The starting design is an antibody Fv directed at a Coilin N-terminal domain-containing protein from Percomorphaceae. All structures and binding changes described here are computed predictions, unconfirmed by measurement.

Target: MAALRDSLIRLRLLFDYPPPAVAGCRMCWLLVDLNACRVVADLEGLIRDKFEFSRGSILSLFVEDCYLPHTESILVVRDNDSVRCARILTQPRLELLLI

Starting design: VH: QVQLQESGPGLVKPSETLSLTCTVSGFSVIFFPLHWVRQAPGKGLEWLGVIYDEEYSDYNTPFTSRLTISVDTSKNQFSLKLSSVTAADTAVYYCARNNFLPFDHWGQGTLVTVSS VL: EIVLTQSPDFQSVTPKEKVTITCRASQSVGSLLHWYQQKPDQSPKLLIKHASELVSGIPSRFSGSGSGTDFTLTINSLEAEDAATYYCQQSQSSLYTFGQGTKLEIK

The two are predicted to dock like this:
């Protein structure tokens, strides 16, 4: 019964360009505890901290070709999803595009 | 429907600047890395460079001194400028969308001939 | 720079045969290798991503395998419409590269 581990999911991260902490890393697995994340922004924070993205980096996450809004429920992300990690510099502009 | 379309002059004189624009529809240029790739007649594919956002682009080593890729988010377009062209720059030029690291959509290509 | 070497450069093939094309990388690219089909006067078309993931809408006769430095594209029962040039491409390096291409023709 996989339900006993429903709070732990495995995500395949793909970086548009390599993160600072792991030189040359474009693709890796990340284990995420859904009880530790409520919204997509919480996952962004975990990725930023783990891969040491610097100040001024705004992480935006995509599944397939669909943007995941920062305030969307973490439940939009499923076990074994591939998540593309991008940087979008203009946060106010992004908000206008997504309203 | 995701579409990319190259446009620009098909003939450029040696030593001048080759300038192309890719018009994008079905997605926003700010959501995906965007690339230029070229193919000389009868030859293989050659990657030229990528633009990630207005502040970050990256170029193939032979082109670092004469290639500029830029994006215009208000027009949903990105462009290529290649300076000091020679006959060796005659090729079909493609714009392409990067999605999860492969190029999932390509423009139709535009032939640019460098000739006096 | 990661050099991708395809084999063969050219192959003439009978319909319904199995075709195998190889791509060897000069250094490891993990699974970040992709395959494209290009027909004459057309843009490249993505077939396989991440070494072995078949792209939606591509016929199941196409498959990809390999990791690290050695990769294979397989067409299990060649059809006449599969006559084209095939390219591998790596995205492990920020300096993206393509193989030189493999041209398939129908006998």
């Amino acid at each position: 019964m996989a339900a006993l581990r429903d709070s732990l999911i495995r995500l395949r991260l793909l970086f548009d360009y390599p993160p600072p902490a792991v030189a040359g890393c474009r693709m890796c697995w990340l284990l995420v505890d859904l009880n530790a994340c409520r919204v997509v922004a919480d996952l962004e924070g975990l990725i930023r901290d783990k891969f040491e993205f610097s100040r001024g980096s705004i992480l935006s996450l995509f599944v397939e070709d669909c943007y995941l809004p920062h305030t969307e429920s973490i439940l939009v992300v499923r076990d074994n999803d591939s998540v593309r990690c991008a940087r979008i510099l203009t946060q106010p502009r992004l908000e206008l595009l997504l309203i | 429907q995701v579409q990319l379309q190259e446009s620009g002059p098909g003939l450029v004189k040696p030593s001048e600047t080759l300038s192309l624009t890719c018009t994008v529809s079905g997605f926003s240029v700010i959501f995906f890395p965007l690339h230029w790739v070229r193919q000389a007649p009868g030859k293989g594919l050659e990657w030229l460079g990528v633009i990630y956002d207005e502040e970050y682009s990256d170029y193939n080593t032979p082109f670092t001194s004469r290639l500029t890729i830029s994006v215009d988010t208000s027009k949903n377009q990105f462009s290529l400028k290649l300076s000091s062209v020679t006959a060796a720059d005659t090729a079909v030029y493609y714009c392409a969308r990067n999605n999860f690291l492969p190029f999932d959509h390509w423009g139709q290509g535009t032939l640019v001939t460098v000739s006096s | 720079e990661i050099v991708l070497t395809q084999s063969p450069d050219f192959q003439s093939v009978t319909p319904k045969e199995k075709v195998t094309i190889t791509c060897r990388a000069s250094q490891s690219v993990g699974s970040l290798l992709h395959w494209y089909q290009q027909k004459p006067d057309q843009s490249p078309k993505l077939l396989i991503k991440h070494a072995s993931e078949l792209v939606s809408g591509i016929p199941s006769r196409f498959s990809g395998s390999g990791s690290g430095t050695d990769f294979t594209l397989t067409i299990n029962s060649l059809e006449a419409e599969d006559a084209a040039t095939y390219y591998c491409q790596q995205s492990q390096s920020s300096l993206y590269t393509f193989g030189q291409g493999t041209k398939l023709e129908i006998k």

HC and LC mark residues of the antibody's heavy and light chains, numbered sequentially along each chain. In the modelled complex, CDR-H3 lies across the target's strands, with HC F100 against target L14, S82, V83 and R84, and HC L101 against target L14 and loop residue R26. In CDR-H1, HC F31 meets target F62, I88 and L94, while HC F32 rests on target R84. CDR-H2 reaches target loop residues D16, Y17 and L89. The light chain gathers around target G24, R26 and M27, and LC E53 forms a salt bridge with target R12.

Each variant is compared with the working design, the best one so far.

The double swap HC L101Q/LC Q92I ranks far worse than the start. It replaces the leucine lying against target L14 and R26 with a polar amide, and removes the glutamine that hydrogen-bonds to the backbone of target G24. Either loss could matter, but the variant yields no reliable bound structure and the two effects cannot be separated.

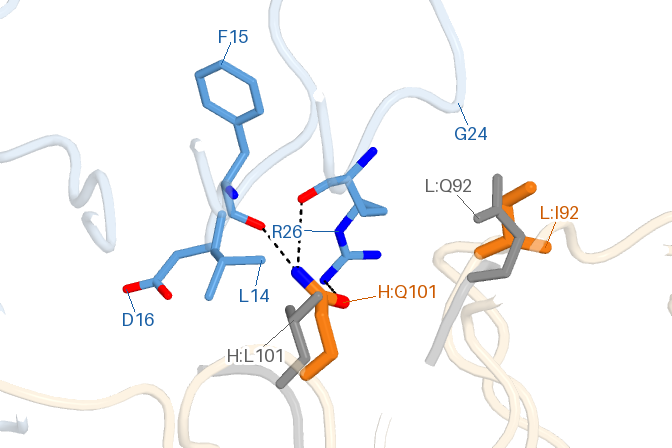
HC L101Q/LC Q92I near target L14, G24 and R26, with old side chains in gray, new ones in orange and target residues in blue. The close-ups each come from a single predicted structure, whose polar contacts are dashed; the text goes by what most predictions agree on, which may be fewer bonds.

With HC F32H, predicted affinity increases. The phenylalanine simply rests against target R84, whereas the histidine forms a hydrogen bond with it. A neutral imidazole keeps a flat ring and adds a nitrogen that can accept a bond from arginine, which plausibly explains the gain. This variant becomes the working design.

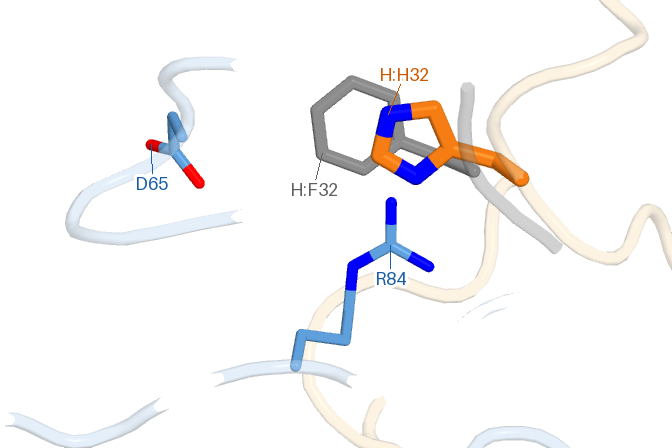
HC F32H beside target D65 and R84.

HC D53S/LC S91I comes out far behind in the prediction. Before the swaps, HC D53 touches target L89, and the backbone of LC S91 hydrogen-bonds to target R26. A branched isoleucine might crowd that part of CDR-L3, but without a trustworthy model of the new complex, neither swap can be singled out. Both are dropped.

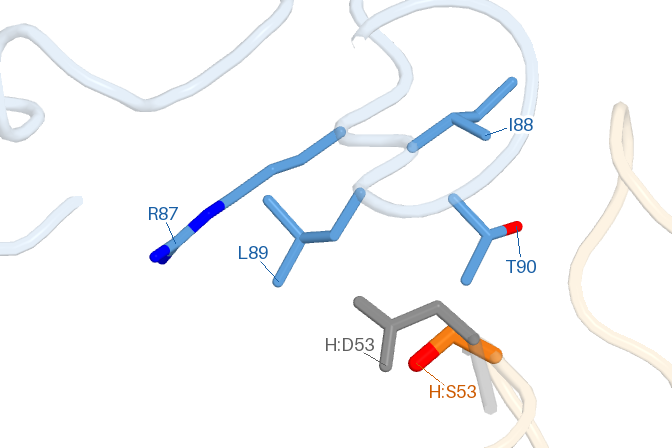
HC D53S with target R87, I88, L89 and T90.

Swapping in HC F31L leaves predicted affinity about the same. Leucine keeps the contact with target F62 and the backbone hydrogen bond to target R84, and also reaches target L98. This CDR-H1 position seems to accept an aliphatic side chain as readily as an aromatic one. With no clear gain, the working design keeps phenylalanine.

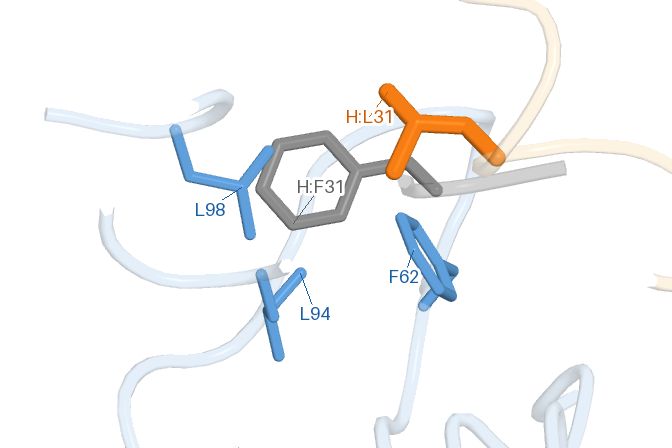
HC F31L among target F62, L94 and L98.

HC Y56G ranks about level with the working design. The tyrosine in CDR-H2 leans on target Y17, while glycine makes no lasting contact. Losing a whole ring at so little cost suggests that a contact can be visible in a model yet contribute little. The swap is not carried forward.

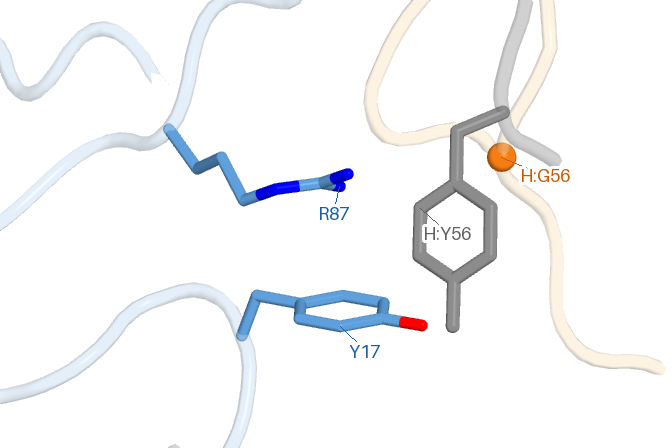
HC Y56G near target Y17 and R87.

HC N99H is predicted to destabilize the complex. In the working design, this CDR-H3 asparagine hydrogen-bonds to target D65 and R84. Histidine keeps the bond to D65 but loses R84, and a new contact between HC F100 and target E64 does not compensate. A compact amide, able to donate and accept at once, probably fits better between the acidic and basic side chains, and the asparagine stays.

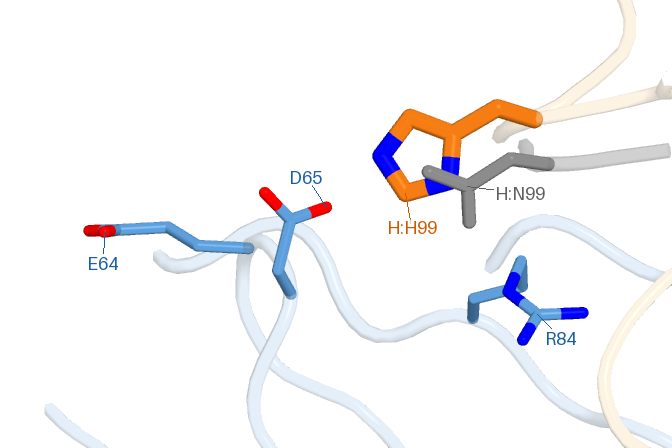
HC N99H with target E64, D65 and R84.

For HC Y52F/LC S91D, predicted affinity decreases sharply. The first swap takes the hydroxyl off a ring that contacts target Y17, and the second puts a charge on the residue whose backbone bonds to target R26. Aspartate near arginine may look attractive, but a salt bridge needs suitable geometry, and burying a charge is costly. No dependable binding arrangement emerges to show the cause, and the pair is set aside.

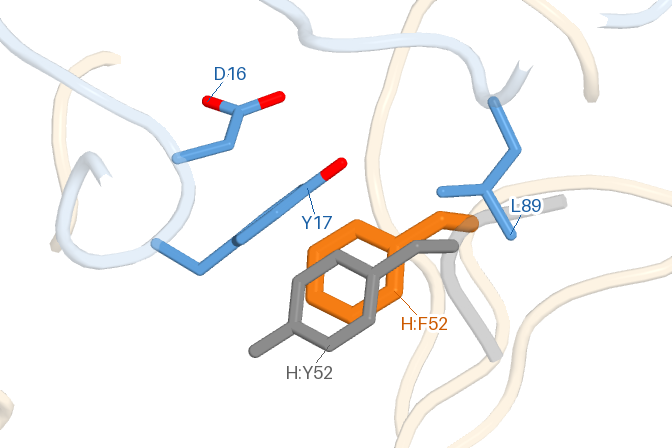
HC Y52F beside target D16, Y17 and L89.

HC S28F comes out ahead in the prediction. The serine has no persistent partner, while phenylalanine extends from CDR-H1 to target L97, near the end of the target chain. Covering that nonpolar side chain is a likely source of the gain. The working design now carries HC S28F/F32H.

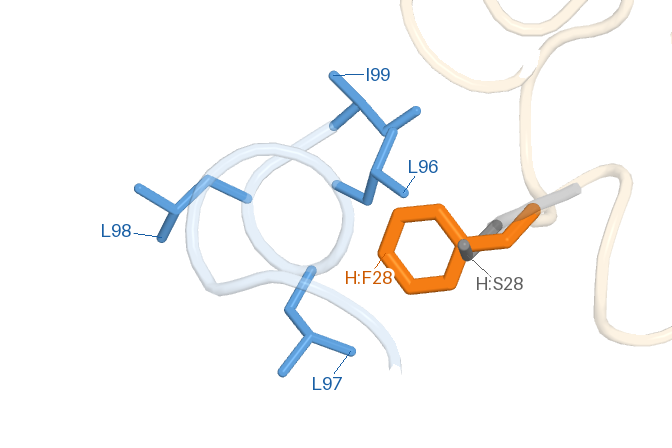
HC S28F alongside target L96, L97, L98 and I99.

The LC Q92W variant ranks worse. Glutamine hydrogen-bonds to the backbone of target G24, whereas tryptophan only grazes target G24 and R26. The larger side chain appears to give up a directed polar bond without finding a surface to settle on, so glutamine is retained.

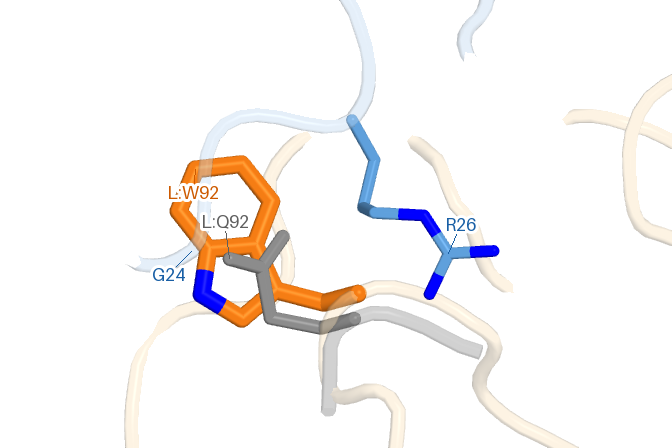
LC Q92W near target G24 and R26.

Together, HC F28P/P102S are predicted to stabilize the complex. Proline at HC 28 gives up the contact with target L97, and HC 102 has no steady contact as either proline or serine. The gains appear elsewhere, as HC F31 meets target Y67 and HC H32 settles against target R84. Because proline restricts the backbone, adding one to CDR-H1 and removing one from CDR-H3 may change how the loops present their other residues. Neither swap can be credited alone, and both join HC F32H in the working design.

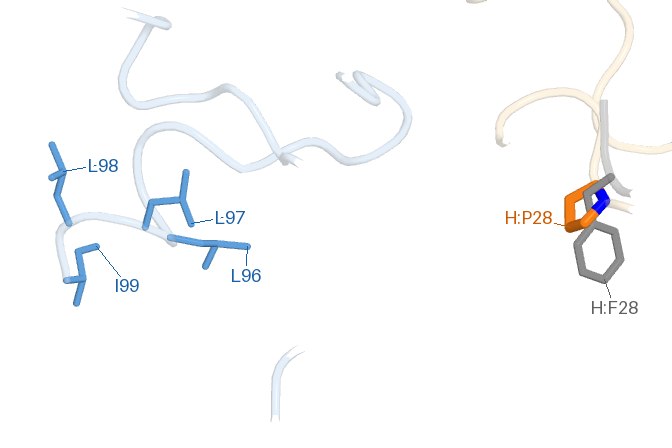
HC F28P with target L96, L97, L98 and I99.

Predicted affinity decreases with HC F100Y. Phenylalanine fits against target L14, S82, V83 and R84, but tyrosine holds only L14 and R84. HC F31 also loses target I88, although HC D53 gains a hydrogen bond to the backbone of target L89 and HC Y56 comes against that same leucine. The added hydroxyl may be hard to accommodate on the strand surface, shifting the ring and the surrounding loops. Phenylalanine remains.

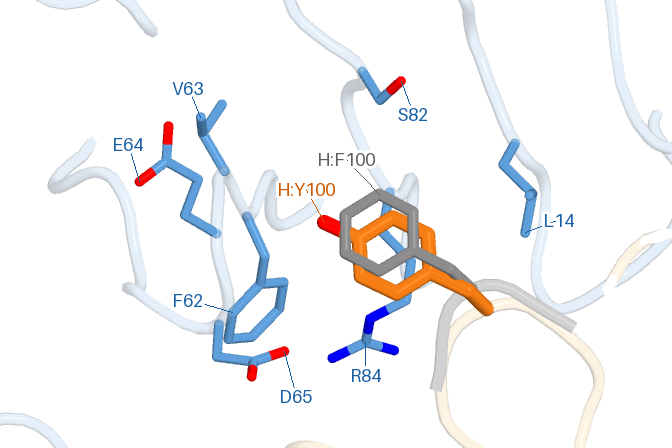
HC F100Y amid target L14, F62, V63, E64, D65, S82 and R84.

HC L101H falls far behind in the prediction and is not kept. Leucine lies against target L14, D16 and R26; histidine retains R26 and hydrogen-bonds to the backbone of target F15. Next door, HC F100 trades target S82 and V83 for M27. HC H32 also loses its hold on target R84, while LC Q92 gains a backbone bond to target R26. The new hydrogen bonds apparently cannot repay the disturbed nonpolar fit at the centre of the interface.

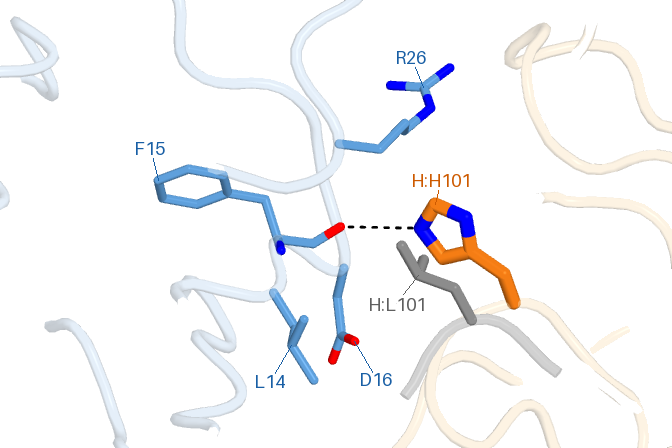
HC L101H beside target L14, F15, D16 and R26.

The prediction is essentially unchanged by HC E55I. Glutamate only brushes target L89, while isoleucine makes fuller contact and HC Y56 joins it there. Pairing nonpolar side chains looks sensible, and the contacts do not explain why it brings no gain. The working design keeps glutamate.

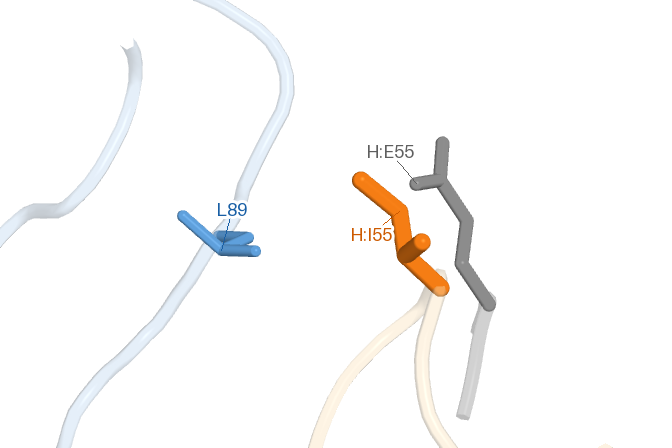
HC E55I next to target L89.

HC Y52R ranks worse than the working design. Tyrosine covers target D16 and Y17, but arginine keeps only Y17, and HC F31 loses target Y67. No salt bridge to target D16 appears despite the complementary charge. The ring's shape probably serves this loop better than a flexible cation does, and tyrosine stays.

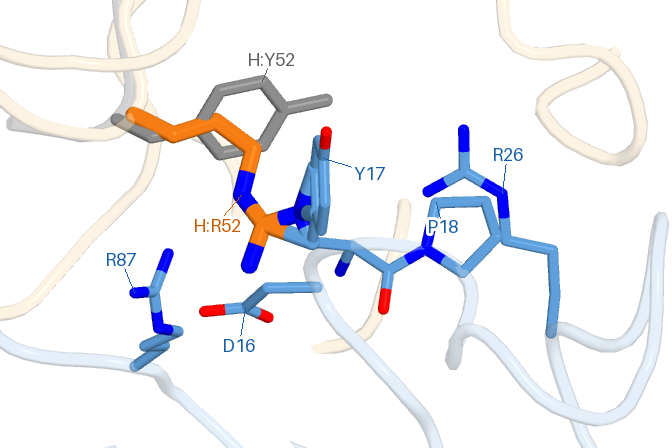
HC Y52R with target D16, Y17, P18, R26 and R87.

HC P33N/LC S91W is predicted to destabilize the complex greatly. It removes the proline resting on target D16 and puts a bulky indole where the serine's backbone bonds to target R26. The antibody can no longer be placed on the target with confidence, and the swaps are discarded. Every variant that enlarges LC S91 fares very poorly, which suggests limited room there, although each also carries a heavy-chain swap that could be responsible.

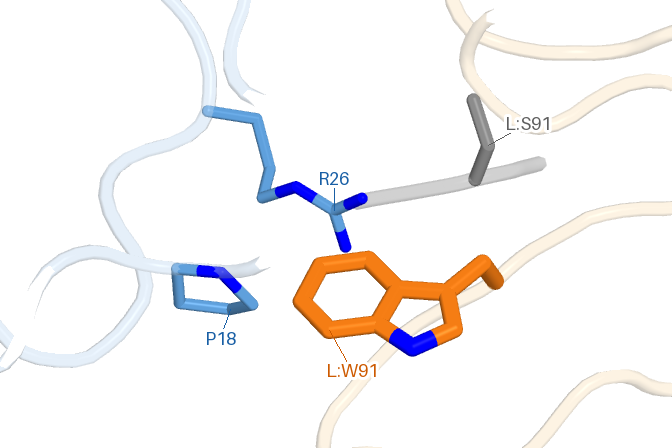
LC S91W near target P18 and R26.

The best design overall carries HC S28P/F32H/P102S relative to the start, with the light chain unchanged. It ranks far better than the starting design, and its interface is predicted with moderate confidence.

Final design: VH: QVQLQESGPGLVKPSETLSLTCTVSGFPVIFHPLHWVRQAPGKGLEWLGVIYDEEYSDYNTPFTSRLTISVDTSKNQFSLKLSSVTAADTAVYYCARNNFLSFDHWGQGTLVTVSS VL: EIVLTQSPDFQSVTPKEKVTITCRASQSVGSLLHWYQQKPDQSPKLLIKHASELVSGIPSRFSGSGSGTDFTLTINSLEAEDAATYYCQQSQSSLYTFGQGTKLEIK

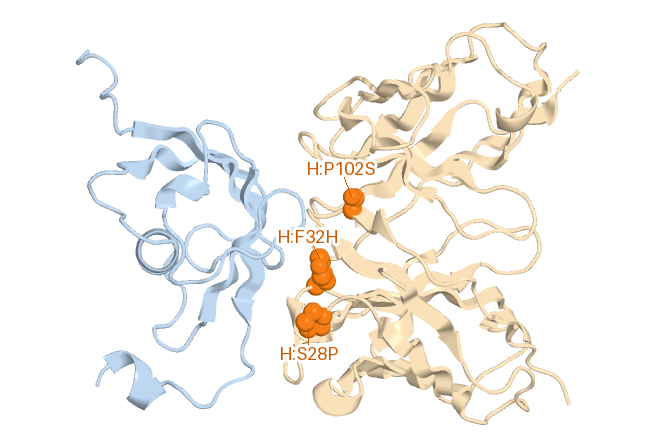
The whole final complex, with the target in pale blue, the antibody in pale orange and the side chains of HC S28P/F32H/P102S as orange spheres.

Against this target, the predictions favor a nonpolar CDR-H3 centre, with phenylalanine at HC 100 and leucine at HC 101 covering target L14 and the surface around it. Beside that centre they favor well-fitted polar groups: histidine at HC 32 next to target R84, asparagine at HC 99 between target D65 and R84, and glutamine at LC 92 reaching the backbone of target G24. HC 52 does better with tyrosine than arginine against target D16 and Y17, while HC 31 can meet target F62 with either phenylalanine or leucine. Proline at HC 28 and serine at HC 102 are favored as a pair, perhaps through loop shape, and the swaps tried at HC 55 and 56 matter little.

The predictions argue against adding polarity at HC 100 or 101, and against replacing the hydrogen-bonding amides at HC 99 and LC 92 with rings. More tentatively, since it is never changed alone, they favor keeping a small serine at LC 91 beside target R26.